# Fitting a nanobody to an L,D-transpeptidase domain

How can one binder satisfy a surface that mixes greasy rings, exposed backbone and positive charges? That is the problem posed by this site on an L,D-TPase catalytic domain-containing protein. Its hydrophobic groups favor burial, while its polar groups need partners wherever water is displaced.

Target sequence: MPQRRIVIHPSRRLLELYEGNQRIRHYPIAVGKSLTPTPPGSYSIATKTMYPGGVFGSRWMGLSIPHYGIHGTNNPSSIGQAVSKGCIRMHNHHVEELFLLVEIGISVTIL

Starting nanobody: EVQLVESGGGLVQAGGSLRLSCVASGITDRLLLMAWYRQPPGNERDWVATISFDDTYYADSVKGRFTVSRDNAKNTLYLQMNSLEPEDTATYYCWDPWRNIWGQGTLVTVSS

Predicted structure:
């Protein structure tokens, strides 16, 4: 089974999910502000939590860099904006789908 | 081993104030992303407040009355609760999202 991997393009406000060489999903995201960017690098999904609520929305997926994660939102108007201190925000229905498609340990590249 | 311990709960009259603390032990990094939740008696756990680096976020029901803050020298997260109402009665928990660990909770009871 080809390995799945996430590629995040902060400048494009875009998260892509690949399986092998095929992009199988793509989603709009909110990213970090220009002075507090989402740190570029190679990471992995380290933790997963369902239904955290509040600012985190319906799902939380922690990255292998401390205090950063991919999560839902209680402010959907922020999606597509550079507004966070580096966390990746998604519409709740998008992160719910992604949560089902990825496991702890999969690669997350932030460009 | 990382542990979170809440304290500062108690019985208070409506209109009163309390400051809750969440002390983190076993942590060598800063407490950059932390949150407060509460569980009213017989109900589900609700989000209260989040501190993310130097940004703060609040549930609508507590905005303007509660303030979340952090003292990294003491590895402590705070929740200042002012103008308390009976509806604020709950067990309050802190959460470290990145580590996915919760404290054991501290009970706040607000009498009318």
């Amino acid at each position: 089974m080809p390995q799945r991997r996430i590629v995040i393009h902060p400048s494009r406000r875009l998260l892509e999910l690949y399986e092998g060489n095929q992009r199988i999903r793509h989603y709009p995201i909110a990213v970090g502000k220009s002075l507090t960017p989402t740190p570029p690098g190679s990471y992995s999904i380290a933790t997963k939590t369902m239904y955290p609520g509040g600012v985190f929305g319906s799902r939380w997926m922690g990255l292998s860099i401390p205090h950063y994660g991919i999560h839902g939102t209680n402010n959907p108007s922020s999606i597509g904006q550079a507004v966070s201190k580096g966390c990746i925000r998604m519409h709740n229905h998008h992160v719910e789908e992604l949560f089902l498609l990825v496991e702890i340990g999969i690669s997350v590249t932030i460009l | 081993e990382v542990q979170l311990v809440e304290s500062g709960g108690g019985l208070v009259q409506a209109g009163g104030s309390l400051r809750l603390s969440c002390v983190a032990s076993g942590i060598t990094d800063r407490l950059l992303l932390m949150a407060w939740y509460r569980q009213p008696p017989g109900n589900e756990r609700d989000w209260v407040a989040t501190i993310s680096f130097d940004d703060t976020y609040y549930a609508d029901s507590v905005k303007g009355r509660f303030t979340v803050s952090r003292d990294n020298a003491k590895n402590t997260l705070y929740l200042q609760m002012n103008s308390l109402e009976p509806e604020d009665t709950a067990t309050y928990y802190c959460w470290d999202p990145w580590r996915n660990i919760w404290g054991q909770g501290t009970l706040v009871t607000v009498s009318s």

Residues are numbered sequentially along each chain, without an antibody numbering scheme. All structures and outcomes here come from computation, not experiment. Each mutant is compared with the parent, meaning the best design so far.

## 1. D29N, D54Y and R99Y

Would these mutations hurt how the binder sticks to the target?

Prediction: Yes, badly. In the parent, binder D29 hydrogen-bonds to target H67, while binder D54 and R99 only graze target K85 and H67, respectively. The mutant has no reliable docked structure, and the charge losses cannot be separated from the added bulk.

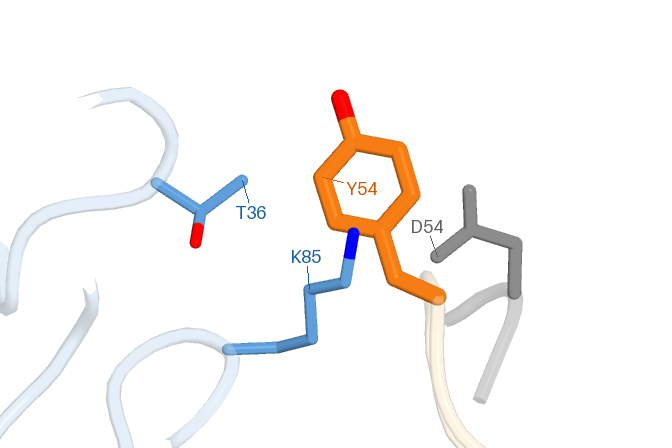
D54Y near target T36 and K85, overlaid on the parent's pose, with the old side chain gray, the new one orange and target residues blue. Here and below, any dashes link polar atoms that lie close in one sampled model; some don't hold up in repeat predictions, and the text doesn't count them.

## 2. T50A

True or false: T50A changes binding very little.

Prediction: False; binding improves. In CDR2, binder T50 rests against target V55 and F56. Alanine keeps only F56, which binder A35 now also reaches. Trimming the branched side chain may let that ring settle closer. T50A is carried forward.

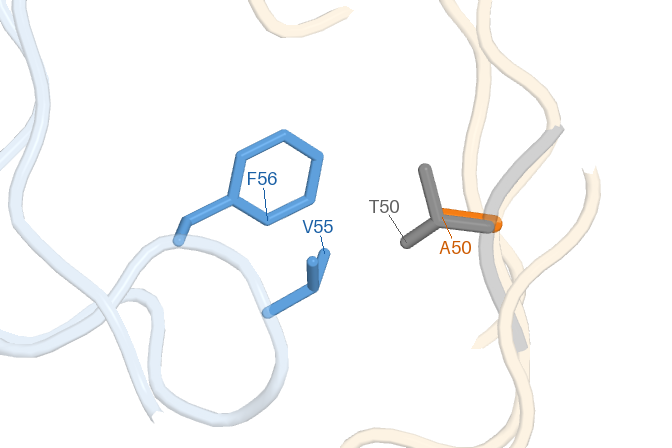
T50A with target V55 and F56.

## 3. P97G

What does P97G do to binding?

Prediction: It weakens binding greatly. Binder P97, in CDR3, lies against target F56 and W60, and its backbone hydrogen-bonds to W60. With glycine, no dependable pose emerges. Proline probably supplies both a nonpolar surface and a fixed loop shape.

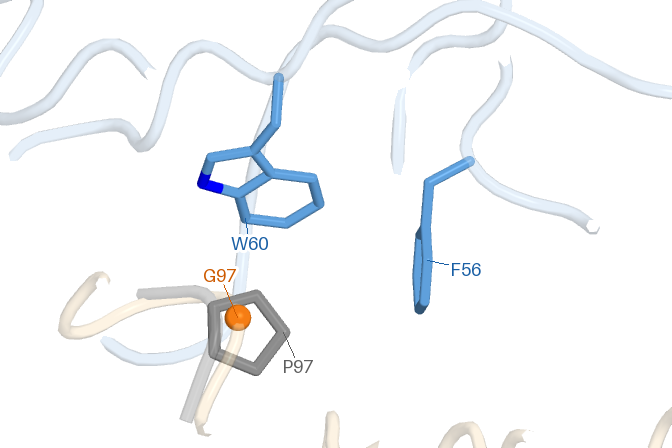
P97G with target F56 and W60.

## 4. F53K

Can the F53K mutant out-bind the parent?

Prediction: No, it falls far short. Binder F53, in CDR2, touches target Y68 and K85 in the starting design but has no stable contact in this parent. The mutant cannot be placed reliably, and the contacts do not explain why.

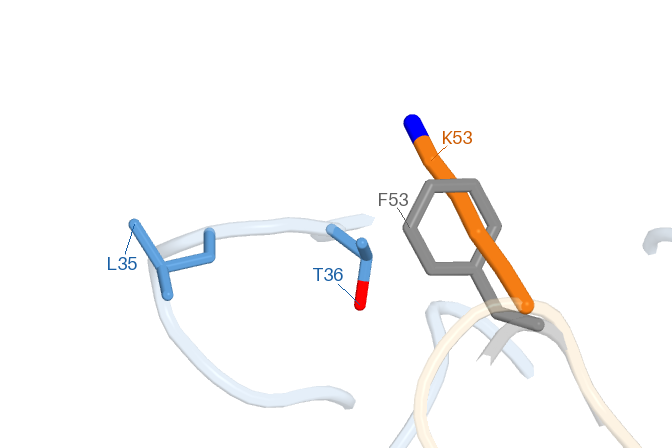
F53K with target L35 and T36.

## 5. L31W, L32I and F53Y

Are these mutations expected to increase affinity?

Prediction: No; a large decrease is expected. In CDR1, binder L32 leans on target H67 and binder L31 skims it, while binder F53 has no lasting partner. The mutant's placement is uncertain. Reshaping CDR1 may disturb the fit around H67, but no mutation is isolated.

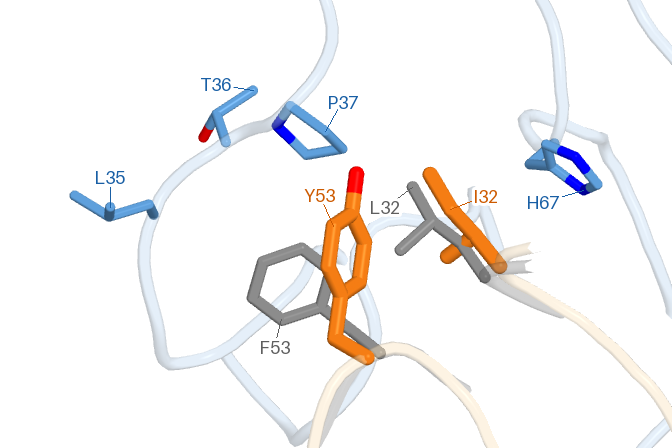
F53Y and L32I with target L35, T36, P37 and H67.

## 6. P97L

What is the binding outcome of P97L?

Prediction: A reduction, with no trustworthy pose. Leucine could offer target F56 and W60 a greasy surface, but it lacks proline's backbone constraint. Hydrophobicity alone seems insufficient here.

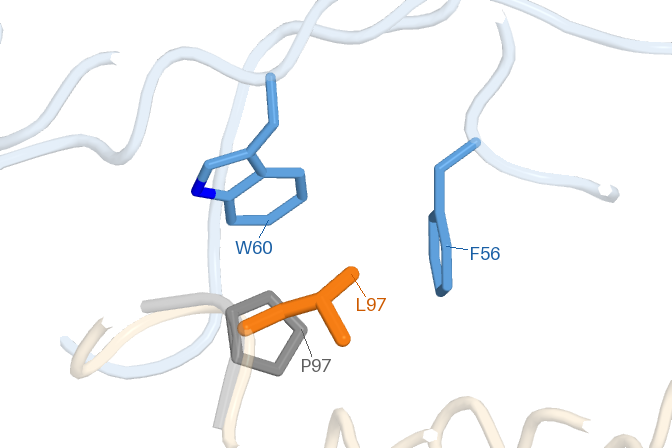
P97L with target F56 and W60.

## 7. S52Y, P97W and R99L

Would this combination hurt binding?

Prediction: Yes, severely, and no convincing complex forms. Binder S52 only brushes target K85, as binder R99 does target T47 and H67. Losing the proline against target F56 and W60 is the likeliest cause, given the single mutants at that position.

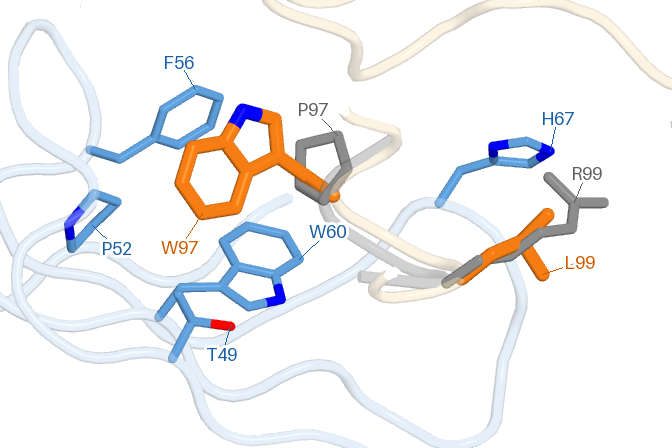
P97W and R99L with target T49, P52, F56, W60 and H67.

## 8. W95M and R99G

True or false: this pair changes binding very little.

Prediction: True. In CDR3, binder W95 covers target T49, P52, F56 and W60, yet neither M95 nor G99 holds a contact. Binder D29 also loses target H67, and binder P97 stops packing against target W60. Binder W98 trades target I65 for packing against A46, T47 and W60, which may compensate. The parent stays.

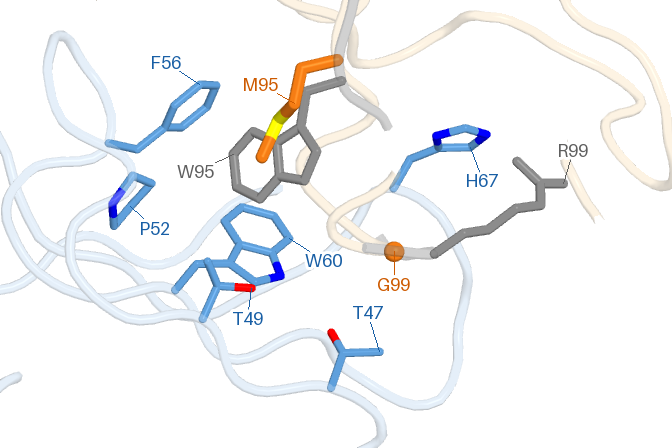
W95M and R99G with target T47, T49, P52, F56, W60 and H67.

## 9. Y57K

What does Y57K do to binding?

Prediction: It weakens binding. Tyrosine and lysine at this CDR2 position both touch target V55. A flat ring probably covers valine better than a flexible chain, and a positive charge may be unwelcome near target K85.

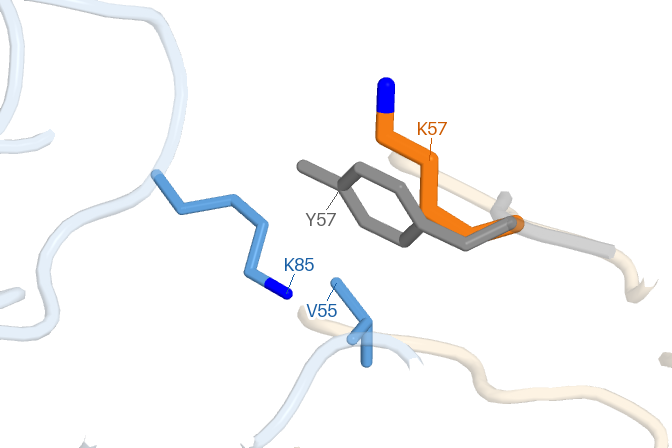
Y57K with target V55 and K85.

## 10. A50V

Can the A50V mutant out-bind the parent?

Prediction: No, it falls far short and lacks a credible pose. Binder A50 sits against target F56. Valine branches like the original threonine, and both fare worse than alanine, suggesting that space is tight.

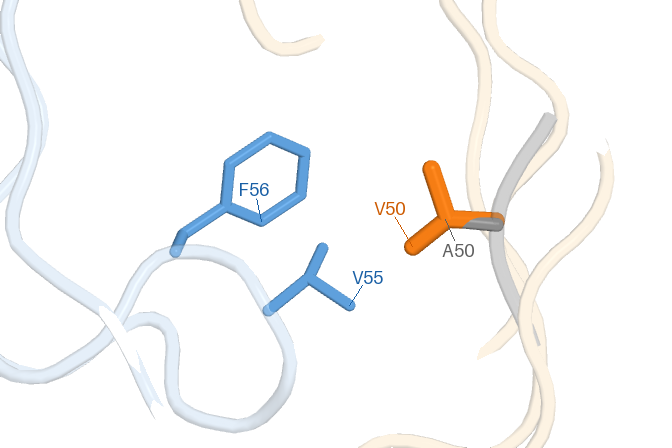
A50V with target V55 and F56.

## 11. S52D and F53K

Is this pair expected to increase affinity?

Prediction: Yes, an increase is expected. Binder residues 52 and 53, previously almost disengaged, now both press against target K85. Binder K53 hydrogen-bonds to the backbone of target H67, and binder D55 gains a salt bridge to target K85. Since F53K alone does poorly, the aspartate may offset the neighboring positive charges. Both mutations are kept.

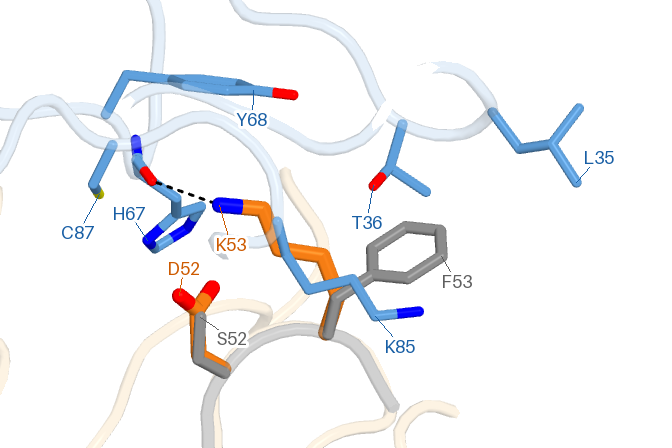
F53K and S52D with target L35, T36, H67, Y68, K85 and C87.

## 12. D54A and W98Q

What is the binding outcome of this pair?

Prediction: A large reduction. Binder A54 loses aspartate's faint contact with target K85. Binder W98 spans target I65, P66 and H67 and hydrogen-bonds to T47 and the L63 backbone. Glutamine keeps P66 and bonds to the L63 and H67 backbones, but drops T47 and I65. Binder P97 also leaves target F56. Either mutation could be responsible.

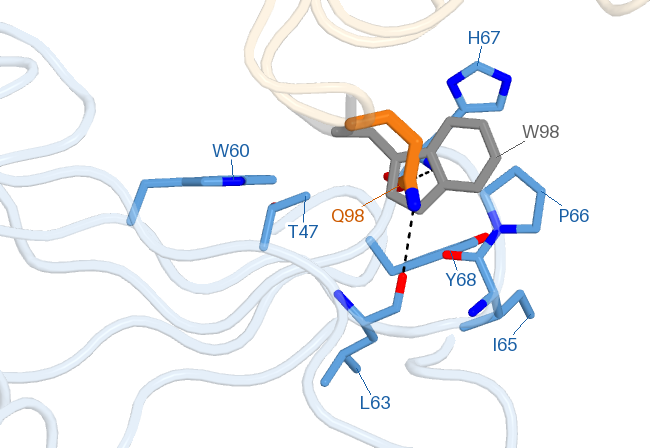
W98Q with target T47, W60, L63, I65, P66, H67 and Y68.

## 13. R30H, L31F and L33A

Would these CDR1 mutations hurt binding?

Prediction: Yes, greatly. Binder A33 loses leucine's contacts with target F56, W60 and H67. Binder D29 and H30 lack the parent's hydrogen bonds to H67, which binder F31, like leucine, merely grazes. New contacts, including binder M34 against target F56, apparently cannot compensate, though no single mutation can be blamed.

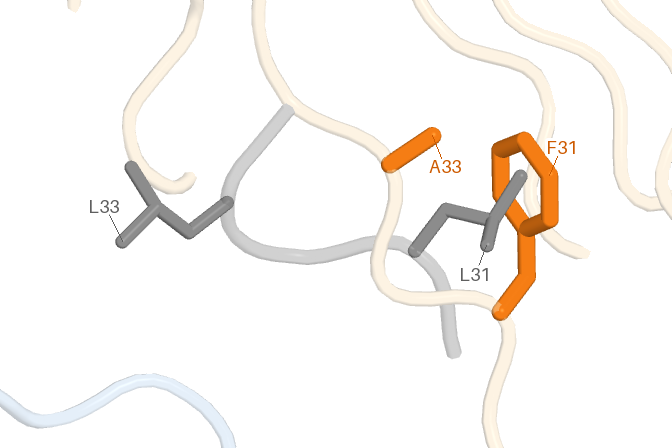
L33A and L31F, with the parent overlaid on the new pose and no target residue near enough to draw.

## 14. D52W, K53Y and N100Y

True or false: these mutations change binding very little.

Prediction: False; binding deteriorates sharply, with no reliable pose. Aromatics replace the binder's charged pair beside target K85 and its N100, which hydrogen-bonds to target T49. Lost polar pairing and crowding are both plausible causes.

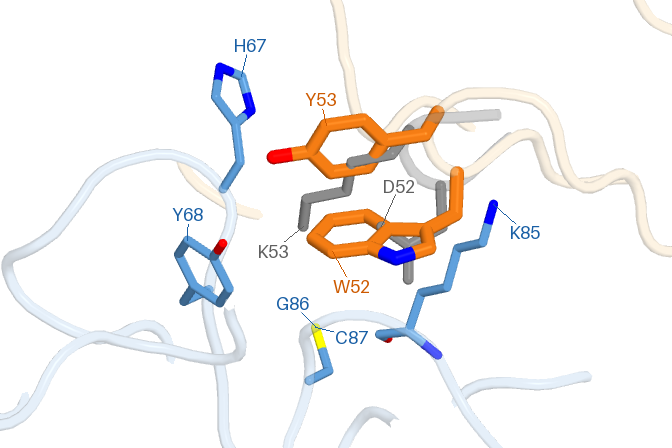
D52W and K53Y with target H67, Y68, K85, G86 and C87.

## 15. D29Y, K53W and P97Y

What do these mutations do to binding?

Prediction: They weaken it greatly, leaving the pose uncertain. They replace binder D29 and K53, both hydrogen-bonded to target H67, and the proline against target F56 and W60. The proline's loss may be enough, but the others could contribute.

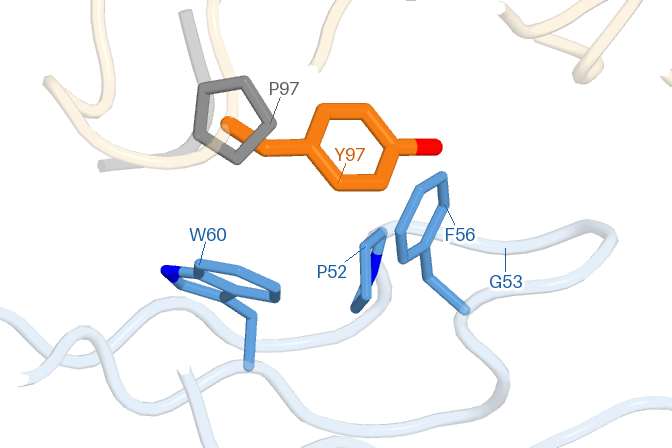
P97Y with target P52, G53, F56 and W60.

## 16. W98A

Can the W98A mutant out-bind the parent?

Prediction: Yes, it can. Of tryptophan's many target contacts, alanine keeps only P66, and binder P97 leaves target F56. However, the backbones of binder L33 and P97 gain hydrogen bonds to target H67 and T47, respectively. A small side chain may allow closer backbone approach than tryptophan or glutamine does. W98A is retained.

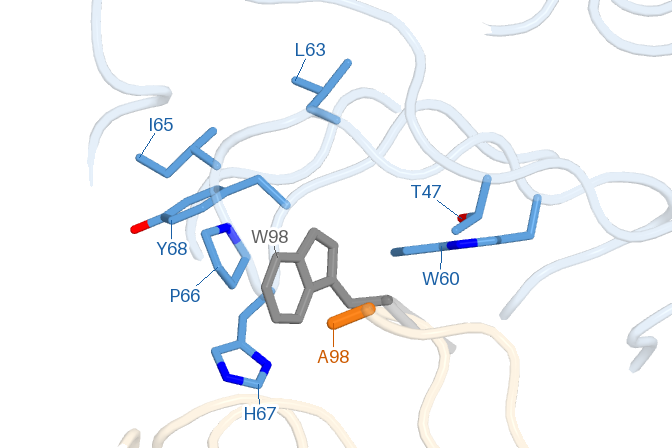
W98A with target T47, W60, L63, I65, P66, H67 and Y68.

## 17. M34V, D54G and D55E

Are these mutations expected to increase affinity?

Prediction: Yes, an increase is expected. In this parent, binder D54 and D55 both form salt bridges with target K85. Binder G54 gives up its bridge, while the longer E55 pairs with target K33 and still lies against K85. Binder D52 and the K53 backbone gain contacts with K85, and binder residue 34 stays disengaged. Reaching both target lysines may help, but credit cannot be divided. All three mutations are kept.

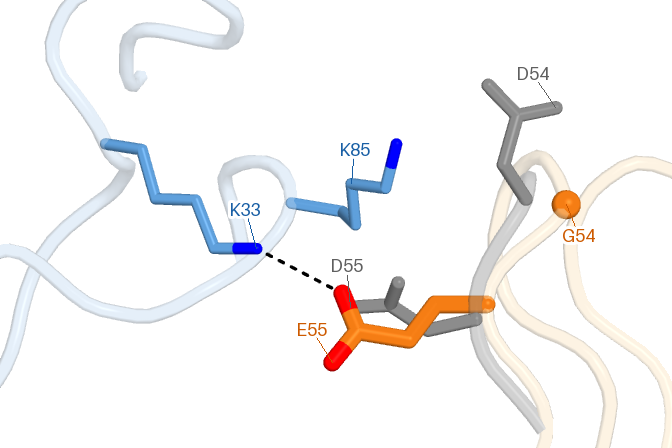
D55E and D54G with target K33 and K85.

## What this target wants

The best design carries M34V, T50A, S52D, F53K, D54G, D55E and W98A. It has a confidently modelled interface and is predicted to bind far better than the start.

Final sequence: EVQLVESGGGLVQAGGSLRLSCVASGITDRLLLVAWYRQPPGNERDWVAAIDKGETYYADSVKGRFTVSRDNAKNTLYLQMNSLEPEDTATYYCWDPARNIWGQGTLVTVSS

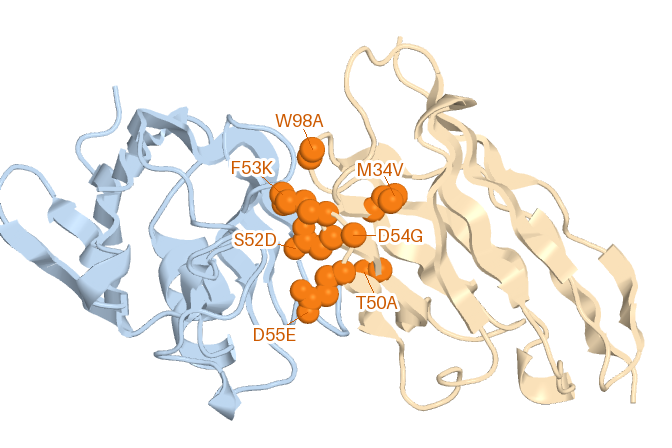
The final complex, with the target pale blue, the binder pale orange and side chains that differ from the start as orange spheres.

Around target V55, F56 and W60, the predictions favor closely fitted nonpolar groups: binder L33, A50, Y57 and especially P97. Binder W95 also covers this patch, though it can be replaced alongside R99G at no evident cost. Framework residues Y37 and W47 line target P52 to V55, but are untested.

At the polar edges, the predictions favor keeping binder D29 and the R30 backbone against target H67, and binder N100 against target T49. Target K33 and K85 suit acidic residues at binder positions 52 and 55, with K53 helpful only in the company of D52. Alanine at binder position 98 appears to leave room for backbone hydrogen bonds.

The predictions disfavor branching at binder position 50, lysine at 57, any tested replacement of P97, and adding several aromatics at once. On this surface, fit and charge pairing appear to matter more than bulk.